The target is a bacterial protein containing a DUF4143 domain, and the sequence shown may be just one domain of it.

Target sequence: MVPLWFWRTVQGTEVDLLVEHGGRLIAIETKFTENPDHSALKGIKALKRFYGEALFEKGYIACRTQSPFPLDKDVEALPVSHIDQYLE

The site combines an exposed strand near the target's N-terminus with a neighboring surface of hydrophobic and charged side chains. Against it we have an 81-residue minibinder.

Starting binder: MITLDELGREVLERVLEALAGEDDEDHNLIRVKPKGNSLEFIKFILKFMHFILENIGKLDTDEEKEEAADEVVDEVVEEFS

Folding the sequences together gives this model.
Amino acid sequence: MVPLWFWRTVQGTEVDLLVEHGGRLIAIETKFTENPDHSALKGIKALKRFYGEALFEKGYIACRTQSPFPLDKDVEALPVSHIDQYLE
Amino acid sequence: MITLDELGREVLERVLEALAGEDDEDHNLIRVKPKGNSLEFIKFILKFMHFILENIGKLDTDEEKEEAADEVVDEVVEEFS
Repeated sequence: MVPLWFWRTVQGTEVDLLVEHGGRLIAIETKFTENPDHSALKGIKALKRFYGEALFEKGYIACRTQSPFPLDKDVEALPVSHIDQYLE
Repeated sequence: MITLDELGREVLERVLEALAGEDDEDHNLIRVKPKGNSLEFIKFILKFMHFILENIGKLDTDEEKEEAADEVVDEVVEEFS
């Protein structure tokens, strides 16, 4: 069984879903938009500052885009309609 | 008027809170314990929420949208708890 969490700070910063993989964290955010911008990285950037980049593996923004595109060096927007193709 | 993103955020948070287990030593990491396979839950919640919220977004009033969202939360929690 794959461990699953969500992450929240007292300041209200959140990451929707975290999955543990090989001792590191994979973050999954969801945005109900076709074209997320860099503001969608807010939670993941906070997560990386909190735990350190060594514990962070990859981030995904599940959204209504038609094809995958990078949002950051280690964060990718993914089409929610094809999410099966990108998650284990 | 509530946006689809605001409504989707609310639904997701309520589902995750309802399925939350006990925290360990790190109070910022809240374990989620859906019944069954966690990966299948992730795929389901992402795809289902986007589909259902699009349909809820077609309703005329914020009150109708919130009522429908409440029903979605209840159904998903019952299915996975």

The binder's short strand and its flanking loops pair with the target's backbone at L4, F6 and R8. Its first helix runs past target D16 and F32, and its second lies across target V80, I83 and D84. Every structure and every change in binding here comes from a computer prediction, with nothing measured in the lab. Each step edits the binder and compares the result with the incumbent, the best design so far.

## Step 1

We begin with R9K+N28E+H50F, and predicted binding is stronger. In the binder's second helix, H50 hydrogen-bonds to target T30 and touches F32, C63 and V80. Phenylalanine gives up that bond but lies against all four residues, plus K31, A62 and R64.

In the first helix, K9 keeps the arginine's salt bridge to target D16, adds one to E29, and loses the close approach to positively charged K31. The loop residue E28 preserves the backbone pairing with target R8 and reaches T9 and V10. Any of these could help, and all three carry forward.

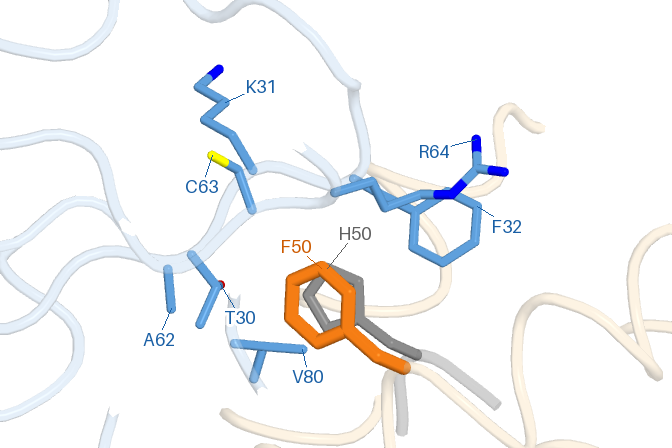
H50F among target T30, K31, F32, A62, C63, R64 and V80, with the old side chain gray, the new one orange and the target's residues blue. In every panel, a dashed line is a polar contact in that particular model; the description keeps to bonds found in a majority of the models.

## Step 2

E13R, in the first helix, is expected to enhance affinity. The old glutamate sits near target E14, negative beside negative, whereas arginine forms a salt bridge with it. The arginine also rests against target R8, a like charge, but the new attraction apparently outweighs that cost. R13 joins the incumbent.

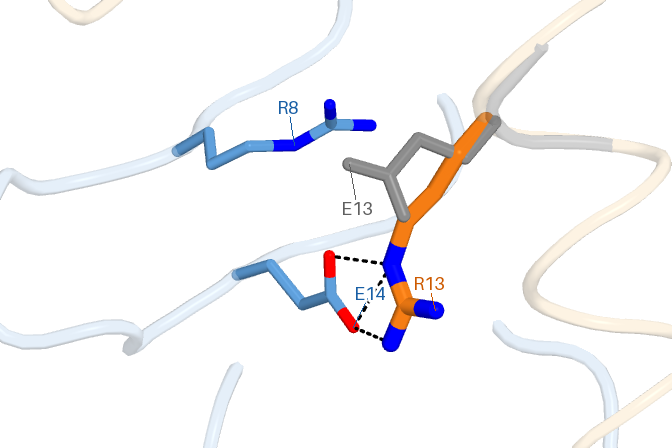
E13R beside target R8 and E14.

## Step 3

With L39A+L46P, the binder is predicted to bind worse. Both positions lie in the second helix. Alanine loses the leucine's contact with target V2. Proline still touches target I83, but it lacks a backbone NH and tends to bend a helix. Lost packing, a strained helix or both could be responsible, and the incumbent stays.

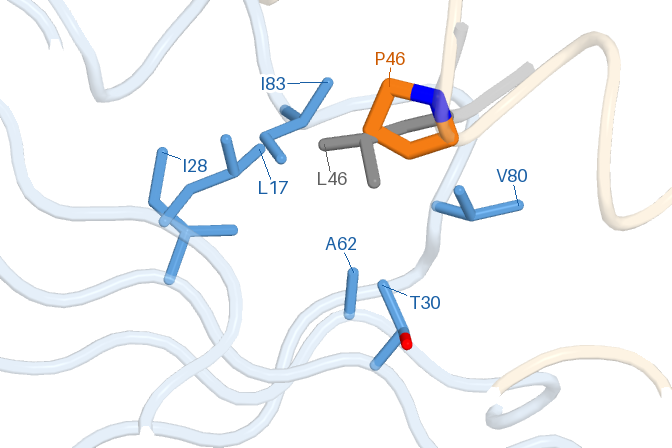
L46P with target L17, I28, T30, A62, V80 and I83.

## Step 4

Next comes V32I+F50H, for which predicted binding is weaker. Just past the binder's strand, isoleucine makes the same contacts as valine with target L4, W5 and F6. Histidine recovers its hydrogen bond to target T30 but gives up K31, A62 and R64. That suggests broad packing is worth more here than the bond, although the accompanying edit prevents a clean test. Neither is kept.

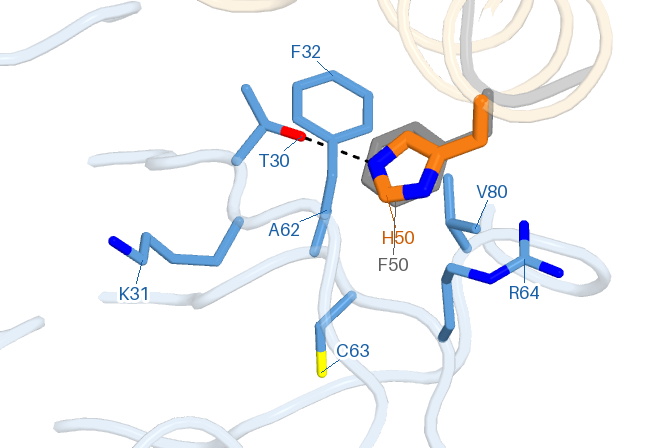
F50H among target T30, K31, F32, A62, C63, R64 and V80.

## Step 5

The G8L+L46I variant is predicted to bind better. Glycine in the first helix has no steady contact, while leucine reaches target T30 and F32 and is also a better helix former. Across in the second helix, L46 touches only target I83, and isoleucine adds L17 and V80. Both edits plausibly bury more hydrophobic surface, so we cannot divide the credit. This becomes the incumbent.

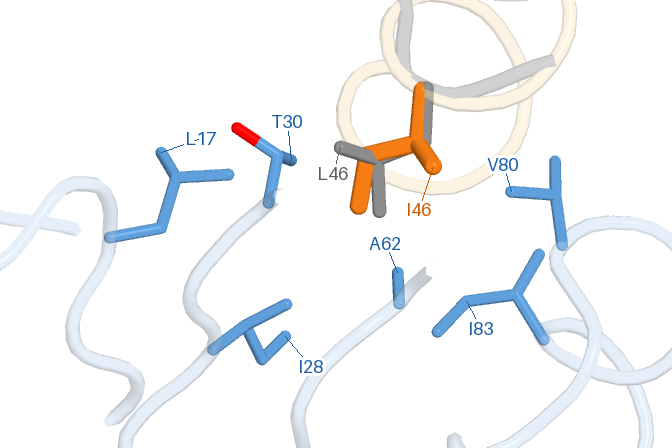
L46I with target L17, I28, T30, A62, V80 and I83.

## Step 6

D26N leaves predicted binding about the same. In the incumbent, this loop aspartate has no lasting contact with the target. Asparagine gains a hydrogen bond to target Y51, but such a bond may do little more than replace one to water. We keep D26.

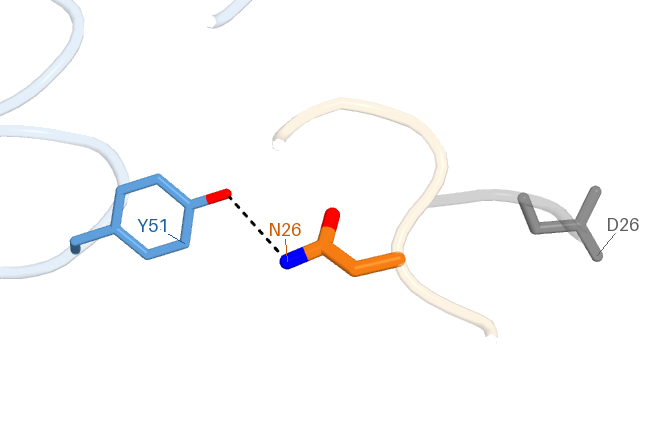
D26N near target Y51, with the old binder laid onto the new pose.

## Step 7

L16N is expected to reduce affinity. From the first helix, the leucine nestles against target F6 and L17. Asparagine keeps F6 and hydrogen-bonds to the backbone of target D16, but loses L17. A polar amide is probably a poor substitute against this greasy patch, even with a new bond. The leucine stays.

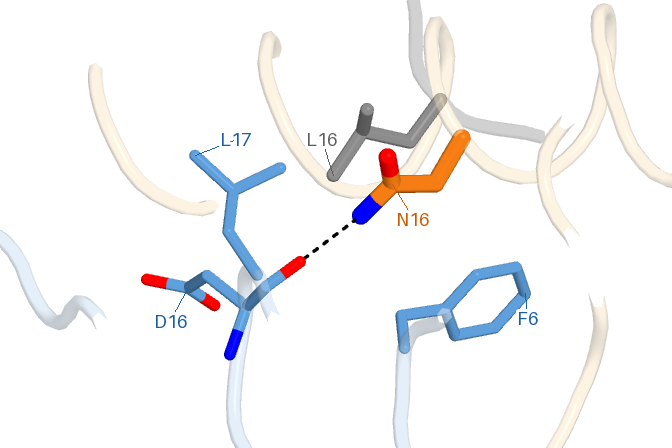
L16N with target F6, D16 and L17.

## Step 8

For L16M+I30V+I42N, predicted binding is much weaker. Methionine retains target F6 and L17 and adds L4. On the binder's strand, V30 still touches target F6, but the backbone hydrogen bond made by I30 is gone. In the second helix, I42 sits against target L4 and L87, whereas asparagine only grazes L4 and V19. Looser strand pairing and a polar group in a hydrophobic spot are both plausible causes. All three edits are dropped.

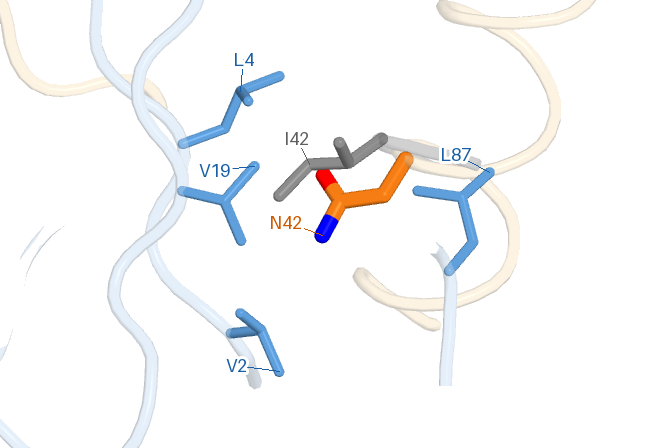
I42N with target V2, L4, V19 and L87, with the old binder laid onto the new pose.

## Step 9

K47V, in the second helix, is predicted to bind worse. Lysine does two jobs here: its long hydrocarbon stem lies along target V80 and I83, and its charged tip pairs with D84. Valine keeps only V80. The loss of reach and charge likely explains the result, and K47 remains.

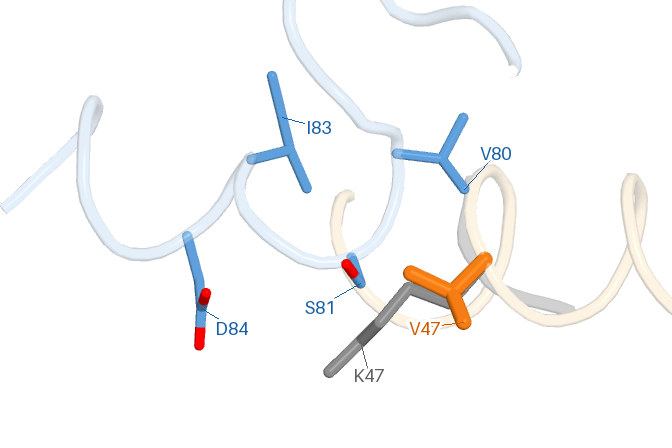
K47V with target V80, S81, I83 and D84.

## Step 10

Now take F50L, which is expected to reduce affinity sharply. The phenylalanine spans target T30 through F32, A62 through R64, and V80. Of these, leucine holds on to V80 alone. Because this is a single edit, it makes a good case that being hydrophobic is not enough: the pocket seems to need a large, flat ring. The incumbent is unchanged.

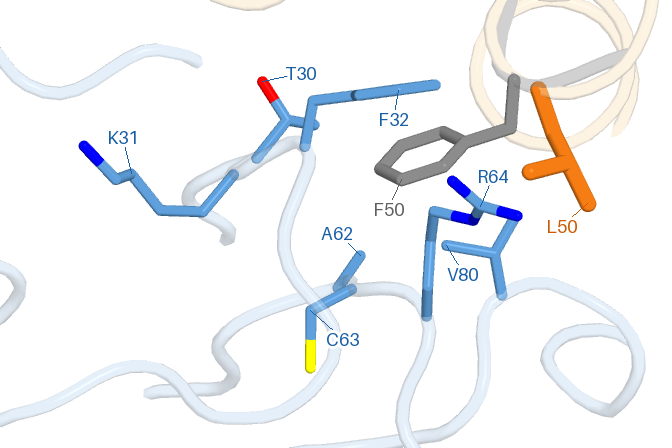
F50L among target T30, K31, F32, A62, C63, R64 and V80.

## Step 11

Predicted binding is stronger with V32L+I42V. The binder's L32 keeps the valine's backbone bond to target L4 and its packing with L4, W5 and F6. V42, like the isoleucine before it, touches target L4 and L87. Nearby, binder S38 now rests on target V2 and binder I46 reaches target I28, while binder F41 leaves target L4. There may be a subtle repacking, but the contacts do not clearly explain the gain. Both edits enter the incumbent.

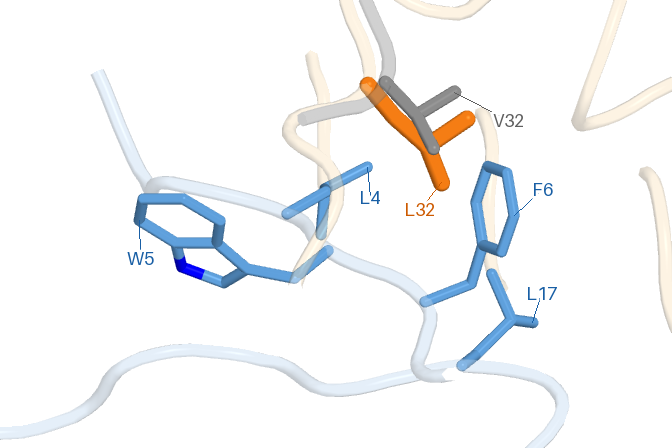
V32L with target L4, W5, F6 and L17.

## Step 12

L32V+L39V+K47V is predicted to bind far worse. Returning position 32 to valine leaves its partners unchanged, and V39 trades target V2 for L87. V47 loses target I83 and the salt bridge to D84, and scarcely reaches V80. K47V was already unfavorable alone, so it probably contributes, though the other edits may add to the drop. None is retained.

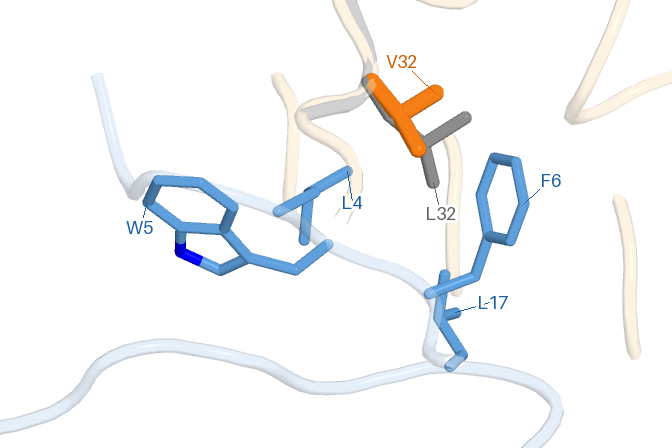
L32V with target L4, W5, F6 and L17.

## Step 13

With L4N+D5L+L12A, all in the first helix, predicted binding is far weaker. In the incumbent, binder L4 touches target F32 and binder L12 touches target D16. Binder D5 forms a salt bridge with target K31 and a hydrogen bond to the backbone of F32, neither of which a leucine side chain can make. The variant cannot be placed on the target with confidence, so we have no new contacts to read and cannot single out a cause. The incumbent stands.

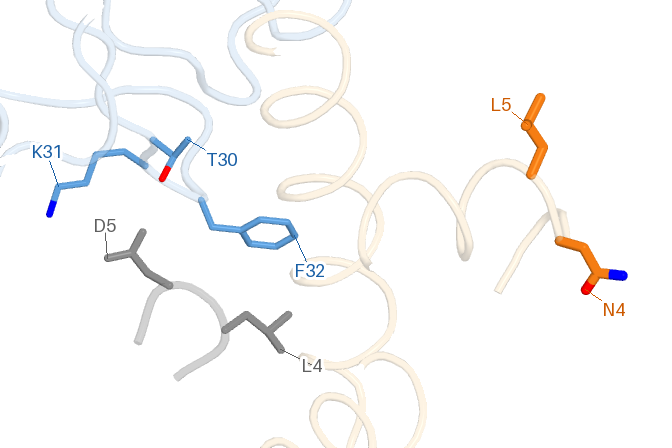
D5L and L4N near target T30, K31 and F32, with the variant laid onto the earlier design's pose.

## Step 14

L39M+K43F, in the second helix, is expected to reduce affinity. Methionine keeps target V2 and adds V19. Phenylalanine keeps the lysine's partners, target D84 and L87, and adds I83, while binder V42 loses target L87. A nonpolar ring may suit the acidic D84 less well than lysine does, but the contacts leave the cause unclear. We keep L39 and K43.

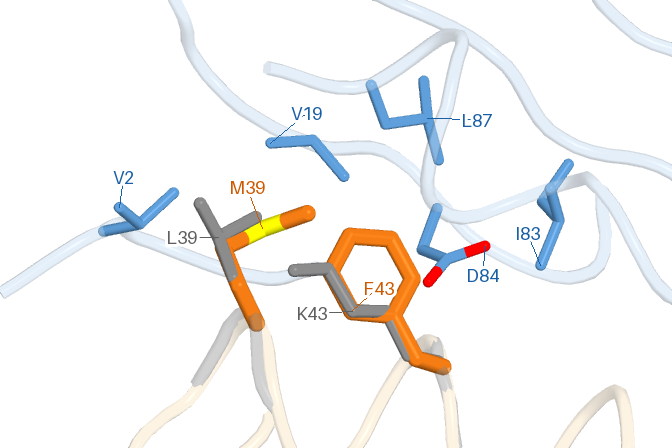
K43F and L39M with target V2, V19, I83, D84 and L87.

## Step 15

The pairing L16N+K47V is predicted to bind much worse. N16 touches target F6 but loses L17, this time without a compensating hydrogen bond. V47 touches target V80 but loses I83 and D84. Each edit was unfavorable alone in an earlier incumbent, and their costs appear to accumulate across the two helices. Both are set aside.

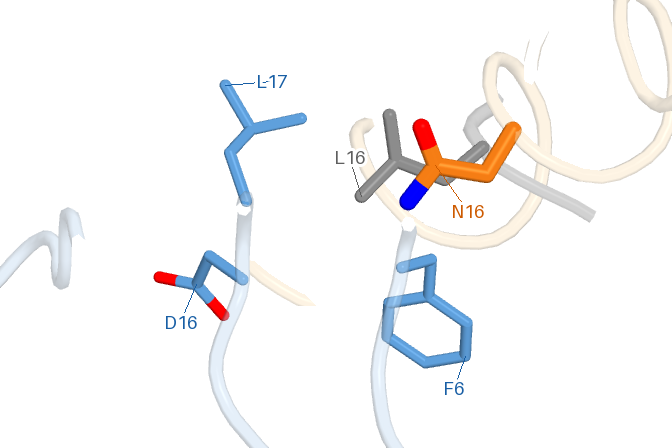
L16N with target F6, D16 and L17.

## Step 16

R13Q+L16V+E54W gives much weaker predicted binding. Glutamine loses the salt bridge to target E14 and only brushes its neighbors. The shorter V16 keeps target F6 but misses L17. In the second helix, tryptophan rests on target F32 and R64 but cannot replace the glutamate's salt bridge to R64. With several interactions removed together, no one edit can take the blame, and the incumbent holds.

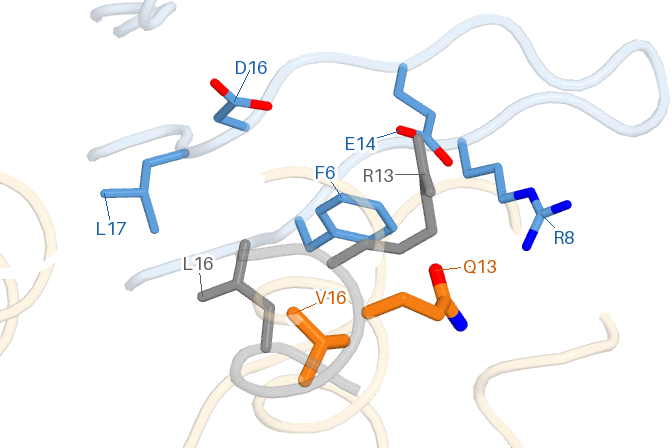
R13Q and L16V with target F6, R8, E14, D16 and L17.

## Step 17

With D26N+S38P, predicted binding is essentially unchanged. N26 again hydrogen-bonds to target Y51, which the aspartate hardly contacts. At the start of the second helix, proline loses the serine's hydrogen bond to the backbone of target V2, keeps packing with V2 and L4, and adds M1. Helices generally tolerate proline in their first turn, which may explain the even trade. Neither edit is adopted.

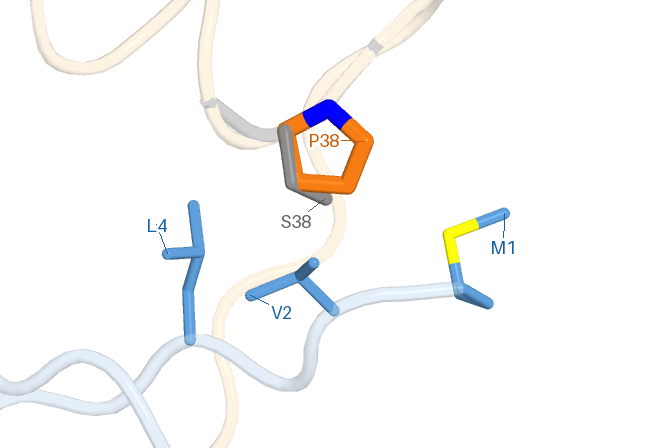
S38P with target M1, V2 and L4.

## What the target wants

The best design overall is the incumbent from step 11, carrying G8L+R9K+E13R+N28E+V32L+I42V+L46I+H50F. It is predicted to bind far better than the starting design, and its modelled interface is confident.

Final binder: MITLDELLKEVLRRVLEALAGEDDEDHELIRLKPKGNSLEFVKFIIKFMFFILENIGKLDTDEEKEEAADEVVDEVVEEFS

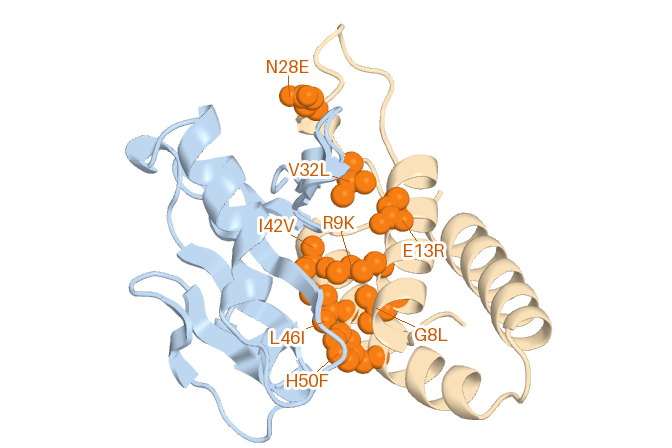
The whole final complex, with the target pale blue, the binder pale orange and the side chains that differ from the start as orange spheres.

The predictions favor a hydrophobic center. The clearest preferences are phenylalanine at binder position 50, in the pocket lined by target F32, A62 and V80, and leucine at 16, reaching target F6 and L17. Aliphatic side chains at binder positions 8, 32, 42 and 46 extend that packing, though they were only tested in combinations. Binder residues 28, 30 and 32 hold the backbone pairing along the target's exposed strand.

Around that center, the predictions favor long, complementary charges: binder R13 for target E14, and binder K47 for target D84. With less direct evidence, they also support keeping binder D5, K9 and E54 opposite target K31, D16 and R64, respectively. Binder positions 26 and 38 appear tolerant of the edits tried.

The changes to avoid are polar or undersized side chains on the hydrophobic patches, the loss of those salt bridges, and probably proline in the middle of a helix. On this target, an added hydrogen bond or a longer list of contacts does not by itself mean stronger predicted binding.